# A nanobody against bacterial phosphate acetyltransferase

The nanobody covers a patch of β-strands and adjoining loops on a bacterial phosphate acetyltransferase. An exposed tryptophan lies among charged side chains on the strands, while the loops offer small residues such as proline, alanine and glycine. All the structures and binding effects here are computed, and none has been measured.

Target sequence: MEIGQSAELRRRIGAAELAGFAALSGGPVPRHVPGPMLAALVSHLLGVELPGPGTNYLKQDLAFPAPAPPDTELTARVEITRLRPESRLVDLWASCRLPDGTVVCEGRALVKAPAEAFCRS

Starting nanobody: EVQLVESGGGVVQPGGSLRLSCAASGFTISEYVMYWYRQAAGIERELIASIEPASYPYYVDSVKGRFTISRDNSENTMYLQMNSLRAEDTGLYYCAKYDPSLSRDRGVPSPDGFVWGQGTLVTVSS

Computed backbone of the complex, before any changes:
Amino acid sequence: MEIGQSAELRRRIGAAELAGFAALSGGPVPRHVPGPMLAALVSHLLGVELPGPGTNYLKQDLAFPAPAPPDTELTARVEITRLRPESRLVDLWASCRLPDGTVVCEGRALVKAPAEAFCRS
Amino acid sequence: EVQLVESGGGVVQPGGSLRLSCAASGFTISEYVMYWYRQAAGIERELIASIEPASYPYYVDSVKGRFTISRDNSENTMYLQMNSLRAEDTGLYYCAKYDPSLSRDRGVPSPDGFVWGQGTLVTVSS
């Protein structure tokens, strides 16, 4: 891993996903993508892509500057901003954007990565 | 107190270049997403570019390849280098940041959390 390394995904959250969220949470079907679903995209990147499997989530400090409409392609991205290999700590910036560039989620993540993630091939 | 002051606007011919500046005070620009918006007459403000704390830039398609966003952390200043200007680029250009302390709702956005500068006018005409 190195500073500036990044991962991203693209995801569309539509009526089926929002209905599932409402069923799980016990509330009405949301009109916009809820913050917890946007945060889940960030957590997916951290746990699957960068640093990847075996990562422990220590802190996520996220804000939601604009509403995320349903059925719109979201781009979630994480980028390494700091590395502390001796403690296996990784600081990342996280964001989710609409196709027009509007930021619907932004903030910082702190994770503890497995030792294997620091062994760069 | 958070303040943003834009400068560098002016009148330029099509194909010309301008460099806009956004001087920030009351916060450290390298710690936030910094935004450039523009507003043409009779139209709502539109996002044109942003830069993340990790220096990752974003551009809308209409300016990609022509505009470059950057910042100078020692001057606490963001820039927008605008090349190959077109008449459609005419408008009032604003810089902005989002301040989550002004936002009240978890998971429900508040546009009132944005802090804006006063804007700098760019006019592209022959």

Numbering runs sequentially along each chain and follows no antibody scheme. Each design is made from the running best, initially the starting nanobody, and compared with it.

## The strand face and its flanking loops

Introduced into this binder, E52S is a predicted setback for binding. Glu52, in CDR2, forms salt bridges with the target's Arg77 and Arg97, lies against its Trp93 and hydrogen-bonds to its Ser95. With serine, the model finds no convincing placement for the nanobody. Serine is probably too short to span these partners, and Glu52 stays.

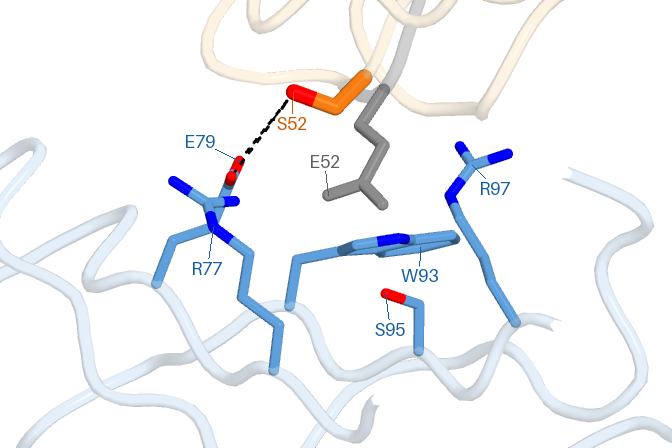
E52S beside target Arg77, Trp93, Ser95 and Arg97, with the old side chain in gray, the new one in orange and target residues in blue. In every panel, a dashed line is a polar contact in that particular model; the text counts only contacts that most of the models share.

Swap in A54P/Y98D and the nanobody ends up a far weaker binder in the prediction. Ala54 of CDR2 rests on target Glu79, and Tyr98 of CDR3 covers target Ala63 and Pro65. The variant has no reliable pose. Proline may constrain CDR2, and aspartate puts a charge against a nonpolar patch, but I cannot divide the blame. Neither edit is kept.

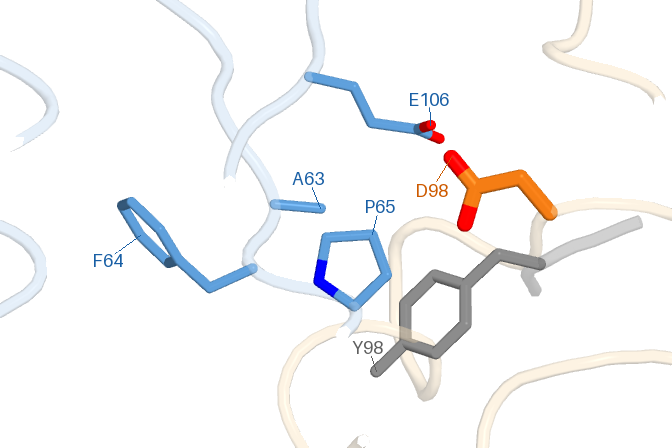
Y98D, laid onto the earlier design's pose, near target Ala63, Phe64 and Pro65.

My reading of the prediction is that Y58W strengthens binding. In CDR2, Tyr58 lies against target Arg97, Asp100 and Gly101 and hydrogen-bonds to the backbone of the last two. Tryptophan keeps only the packing on Asp100 and Gly101, so the contacts alone do not explain the gain, though a broader ring may suit this loop. The design becomes the running best.

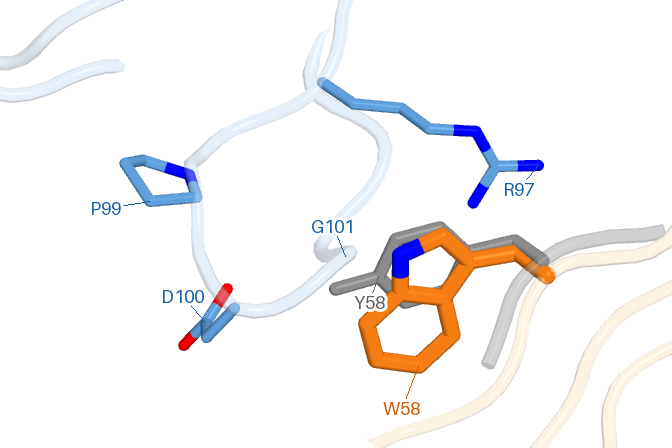
Y58W beside target Arg97, Pro99, Asp100 and Gly101.

Introduced together, E52Y/G107W improve predicted binding. Tyr52 gives up the salt bridges but lies across target Arg77, Glu79, Trp93 and Ser95, with hydrogen bonds to Ser95 and Arg97. In CDR3, Gly107 only grazes target Gly35 and Phe64, whereas Trp107 settles against both and against Pro36.

Elsewhere, binder Tyr32 meets target Trp93, binder Ser110 makes a main-chain hydrogen bond with target Phe64, and binder Ala54 trades its packing on target Glu79 for a backbone hydrogen bond. Both new rings plausibly bury more surface, though neither can be credited alone. Both are carried forward.

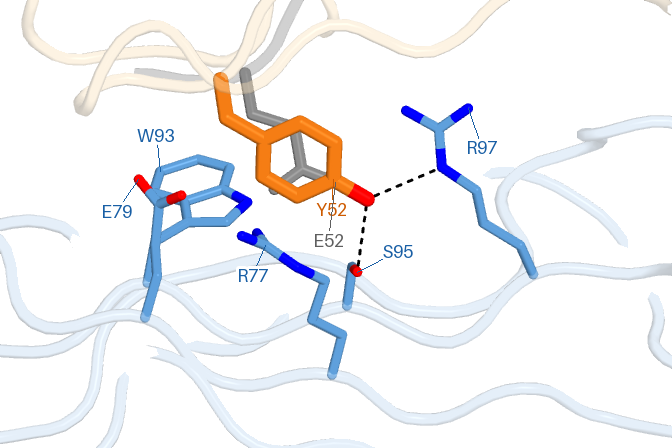
E52Y among target Arg77, Glu79, Trp93, Ser95 and Arg97.

## Around the target's Pro65 and Arg97

Swap in P109R and the modelled binding ends up much weaker. Pro109 of CDR3 sits against target Ala66 and Pro67, and with arginine the complex cannot be placed with confidence. A compact ring seems to suit this nonpolar loop better than a long charged chain, and it may also hold CDR3 in shape. Proline stays.

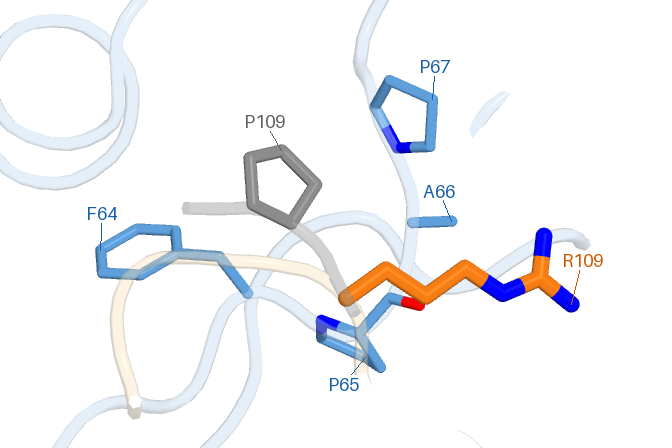
P109R beside target Phe64, Pro65, Ala66 and Pro67.

From the calculation, I expect S50Q/Y98L to weaken binding sharply. Ser50 of CDR2 hydrogen-bonds to target Arg97, while binder Tyr98 covers target Ala63 and Pro65. No dependable pose emerges for the pair. Glutamine may crowd the serine's site, or leucine may be a poor substitute for a flat ring. Both edits are dropped.

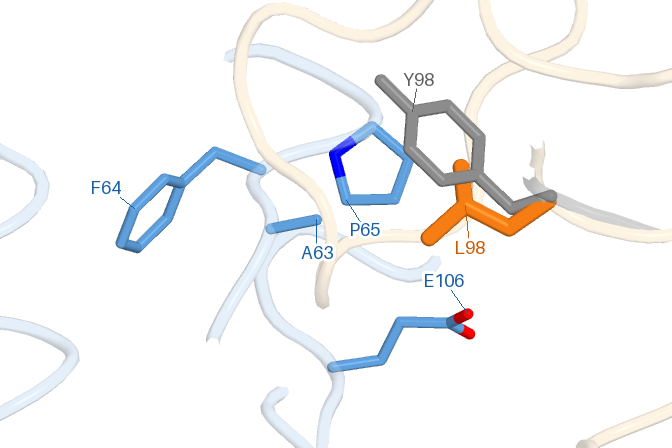
Y98L, superposed on the earlier design's pose, near target Ala63, Phe64 and Pro65.

Introduced into the running best, W58Y/S103G is a large setback for predicted binding. Trp58 by now touches target Arg97 as well as Asp100 and Gly101, whereas Ser103 of CDR3 has no consistent partner. The variant's pose is uncertain. Undoing the earlier tryptophan gain probably costs something, and glycine may loosen CDR3, but their shares are unknown. Trp58 and Ser103 remain.

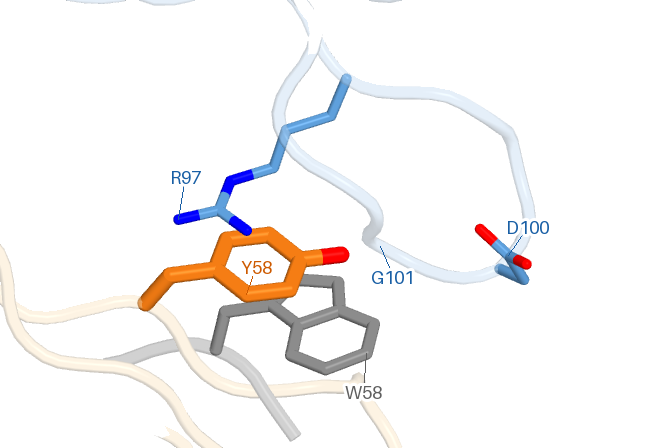
W58Y next to target Arg97, Asp100 and Gly101.

## CDR2 over the strands

Swap in Y52R and the nanobody is predicted to bind far more weakly. Tyr52 spreads over target Arg77, Glu79, Trp93 and Ser95 and hydrogen-bonds to Ser95 and Arg97, while arginine yields no trustworthy pose. A positive charge between two target arginines is a likely problem, even with Glu79 nearby. The edit is discarded.

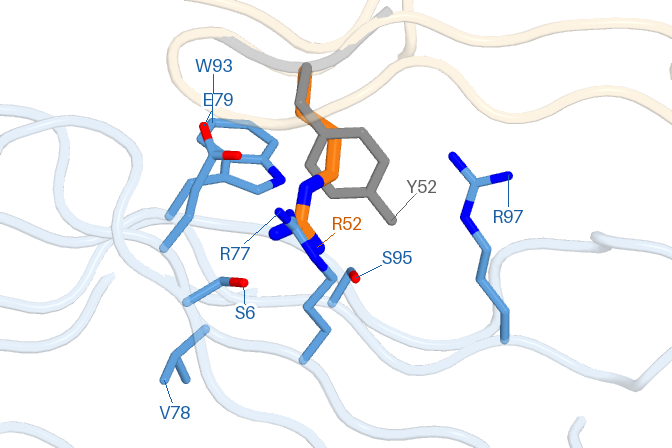
Y52R, laid onto the earlier design's pose, among target Arg77, Glu79, Trp93 and Arg97.

My reading of the model is that Y52L greatly weakens binding. Of the tyrosine's target partners, leucine keeps only Trp93, and it makes neither hydrogen bond. Binder Tyr32 also leaves Trp93, although binder Ala54 regains its packing on target Glu79. Hydrophobicity alone seems insufficient at a site that rewards reach and a polar tip, so Tyr52 stays.

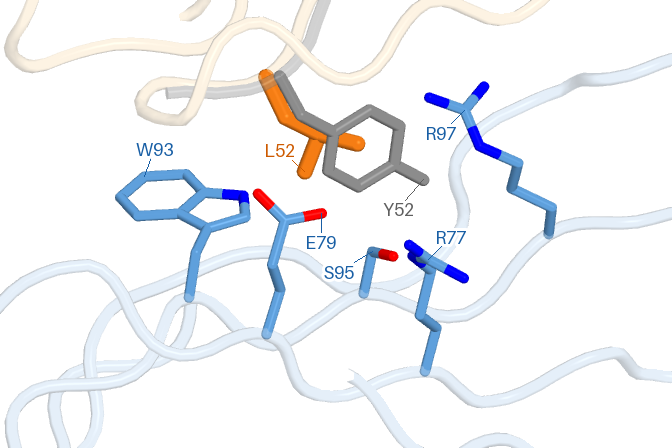
Y52L facing target Arg77, Glu79, Trp93, Ser95 and Arg97.

Introduced on its own, S50A is a major setback for computed binding. It removes just the hydroxyl that bonds to target Arg97, yet the nanobody no longer docks convincingly. I infer that this small polar group matters, perhaps by positioning the arginine beside binder Tyr52 and Trp58. Serine is retained.

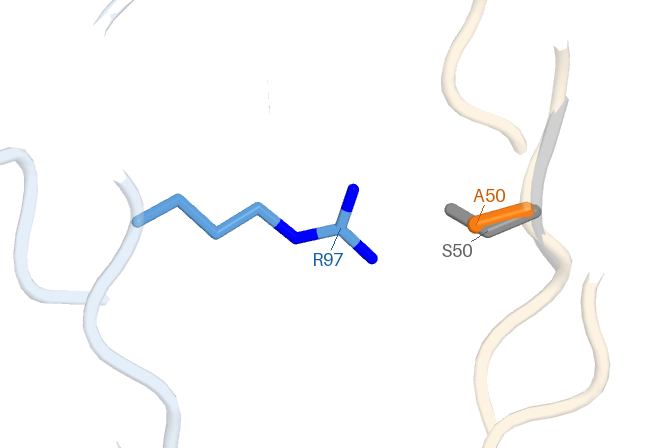
S50A, superposed on the earlier design's pose, beside target Arg97.

## The helix and the strand edge

Swap in W107L and the design ends up a much weaker binder in the model. Trp107 covers the target's helical Gly35 and Pro36 along with its Phe64, but leucine holds no lasting contact. The bond from binder Ser50 to target Arg97 also goes, while binder Ala54 gains packing on target Glu79. This patch appears to need the indole's breadth, and Trp107 stays.

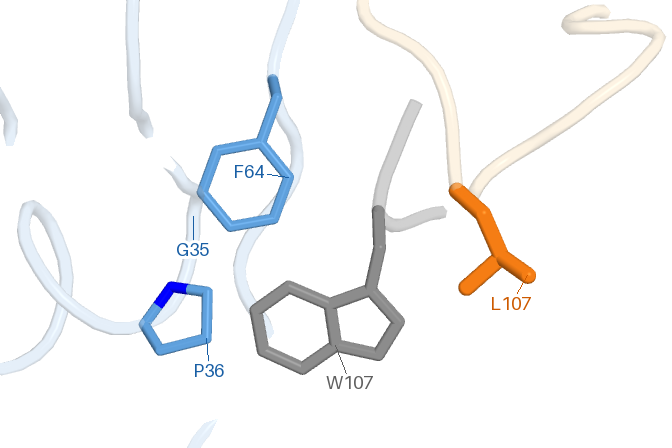
W107L beside target Gly35, Pro36 and Phe64.

Going by the prediction, I expect A54Y to weaken binding severely. Ala54 hydrogen-bonds through its backbone to target Glu79, and the tyrosine variant has no well-defined pose. With the CDR2 main chain so close to the target strand, there may be no room for a large ring. Alanine is kept.

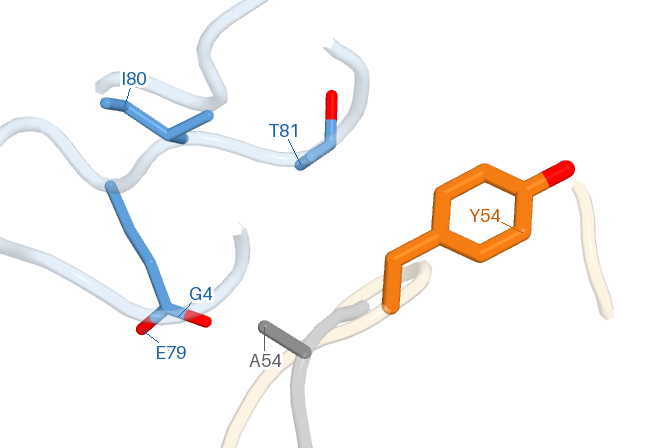
A54Y near target Gly4, Glu79, Ile80 and Thr81.

## Around the target's Trp93

Introduced into CDR1, V33L is a large improvement for predicted binding. In the running best, Val33 touches only target Trp93, whereas leucine reaches both Trp93 and Val103. The extra carbon plausibly fills a hydrophobic gap between them.

The neighbours adjust as well. Target Arg108 gains a salt bridge from binder Glu31 and a hydrogen bond from binder Tyr32, and binder Ala54 settles onto target Glu79. The binder's framework Leu47 leaves target Gly101, and its Tyr52 leaves target Arg77. This design becomes the running best.

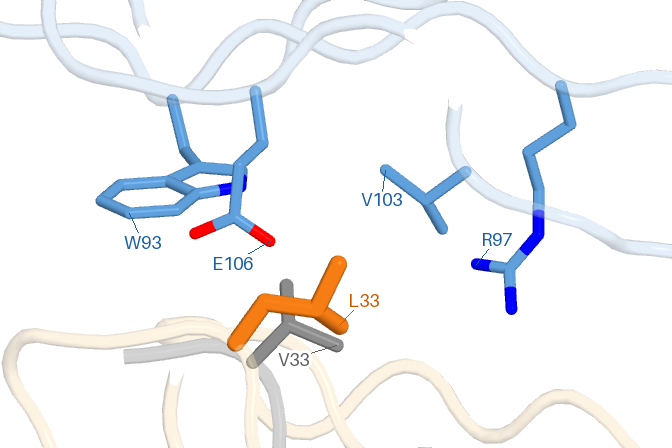
V33L among target Trp93, Arg97, Val103 and Glu106.

Swap in Y52K and the computed binding ends up far weaker. Tyr52 now lies against target Glu79, Trp93, Ser95 and Arg97, still hydrogen-bonding to the last two. Lysine, like arginine, leaves the pose unresolved, probably because it removes the ring and brings positive charge close to Arg97. Tyrosine stays.

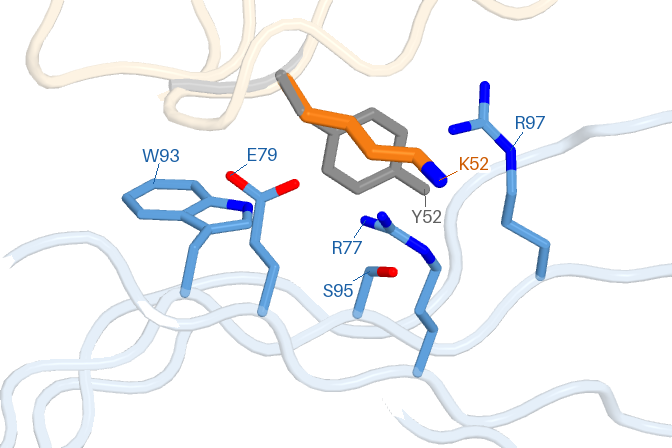
Y52K, laid onto the earlier design's pose, among target Arg77, Glu79, Trp93, Ser95 and Arg97.

My reading of the calculation is that A54P alone weakens binding. Alanine has both packing and a backbone hydrogen bond with target Glu79, while proline, which lacks an amide hydrogen, meets target Ile3 and Gly4 instead. Binder Tyr52 loses its contact with Glu79 and its bond to target Ser95, suggesting that CDR2 shifts. New contacts from binder Leu33 to target Glu106 and from binder Pro100 to target Ala63 apparently do not compensate, and the edit is dropped.

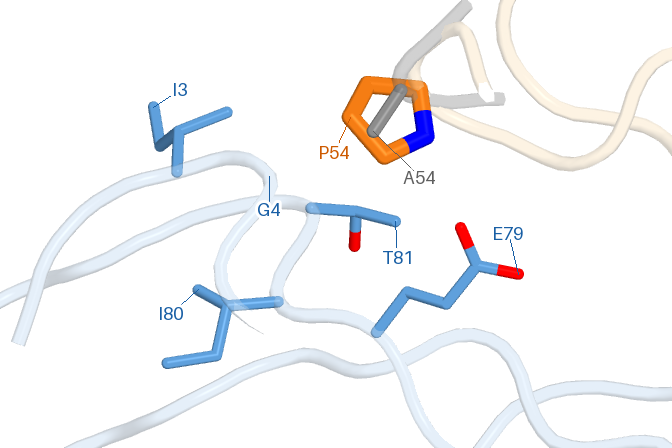
A54P near target Ile3, Gly4, Glu79 and Thr81.

## The target's Pro67 loop and Glu106

Introduced into CDR3, P109F is a large predicted setback for binding. Pro109 at this stage touches target His32, Ala66 and Pro67, and phenylalanine exchanges His32 for Pro65. Hydrogen bonds are lost from binder Arg106 to the backbone of target Leu62 and from binder Tyr32 to target Arg108, although the backbone of binder Glu31 gains one to Arg108. Since the new ring still finds partners, I suspect the cost lies in loop shape. Proline stays.

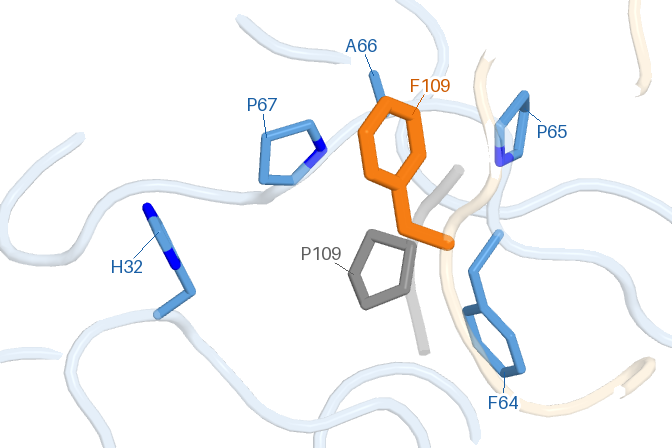
P109F beside target His32, Pro65, Ala66 and Pro67.

Swap in Y35F and the nanobody ends up, by prediction, a far weaker binder. Tyr35 of CDR1 rests on target Val103 and hydrogen-bonds to target Glu106. Phenylalanine keeps the ring but gives no credible pose. Losing the hydroxyl may leave that carboxylate partly buried without a partner, and the edit is not kept.

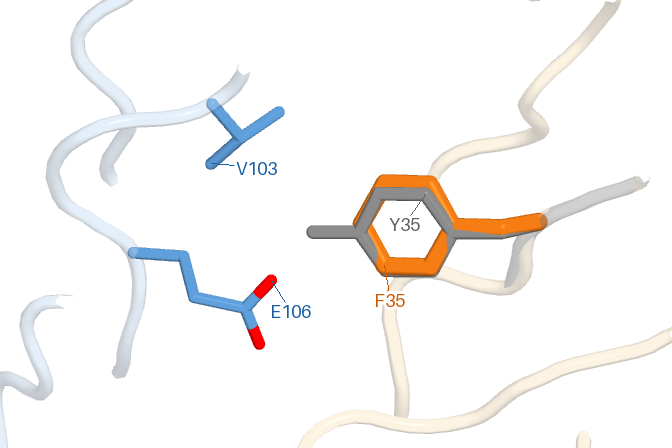
Y35F, superposed on the earlier design's pose, beside target Val103 and Glu106.

## The whole interface

The best design overall carries V33L/E52Y/Y58W/G107W and is predicted to bind far better than the starting nanobody, with a confidently modelled interface.

Final sequence: EVQLVESGGGVVQPGGSLRLSCAASGFTISEYLMYWYRQAAGIERELIASIYPASYPWYVDSVKGRFTISRDNSENTMYLQMNSLRAEDTGLYYCAKYDPSLSRDRWVPSPDGFVWGQGTLVTVSS

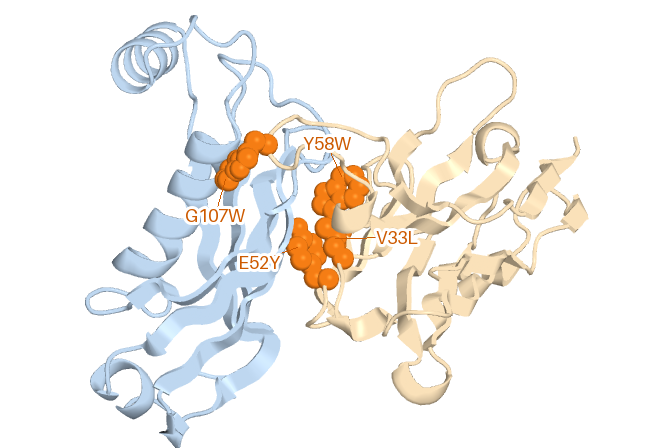
The final complex, with the target in pale blue, the binder in pale orange and the side chains of V33L/E52Y/Y58W/G107W as orange spheres.

On the strand face, the predictions favor close packing around target Trp93, bordered by well-placed hydroxyls. Binder Leu33 spans target Trp93 and Val103, and binder Tyr52 combines a broad ring with hydrogen bonds to target Ser95 and Arg97. The hydroxyls of binder Ser50 and Tyr35, directed at target Arg97 and Glu106 respectively, are each costly to remove.

Around that centre, they favor broad rings on shallow patches: binder Trp58 over target Asp100 and Gly101, and binder Trp107 over target Gly35, Pro36 and Phe64. They also favor a small residue with a free backbone amide at binder position 54 and proline at 109. Binder Tyr98 looks worth keeping over target Ala63 and Pro65, although it is only ever changed alongside another residue.

In the binder, the predictions argue against a positive charge, serine or leucine at 52, a smaller side chain at 107, a bulky ring or proline at 54, and large replacements for Pro109.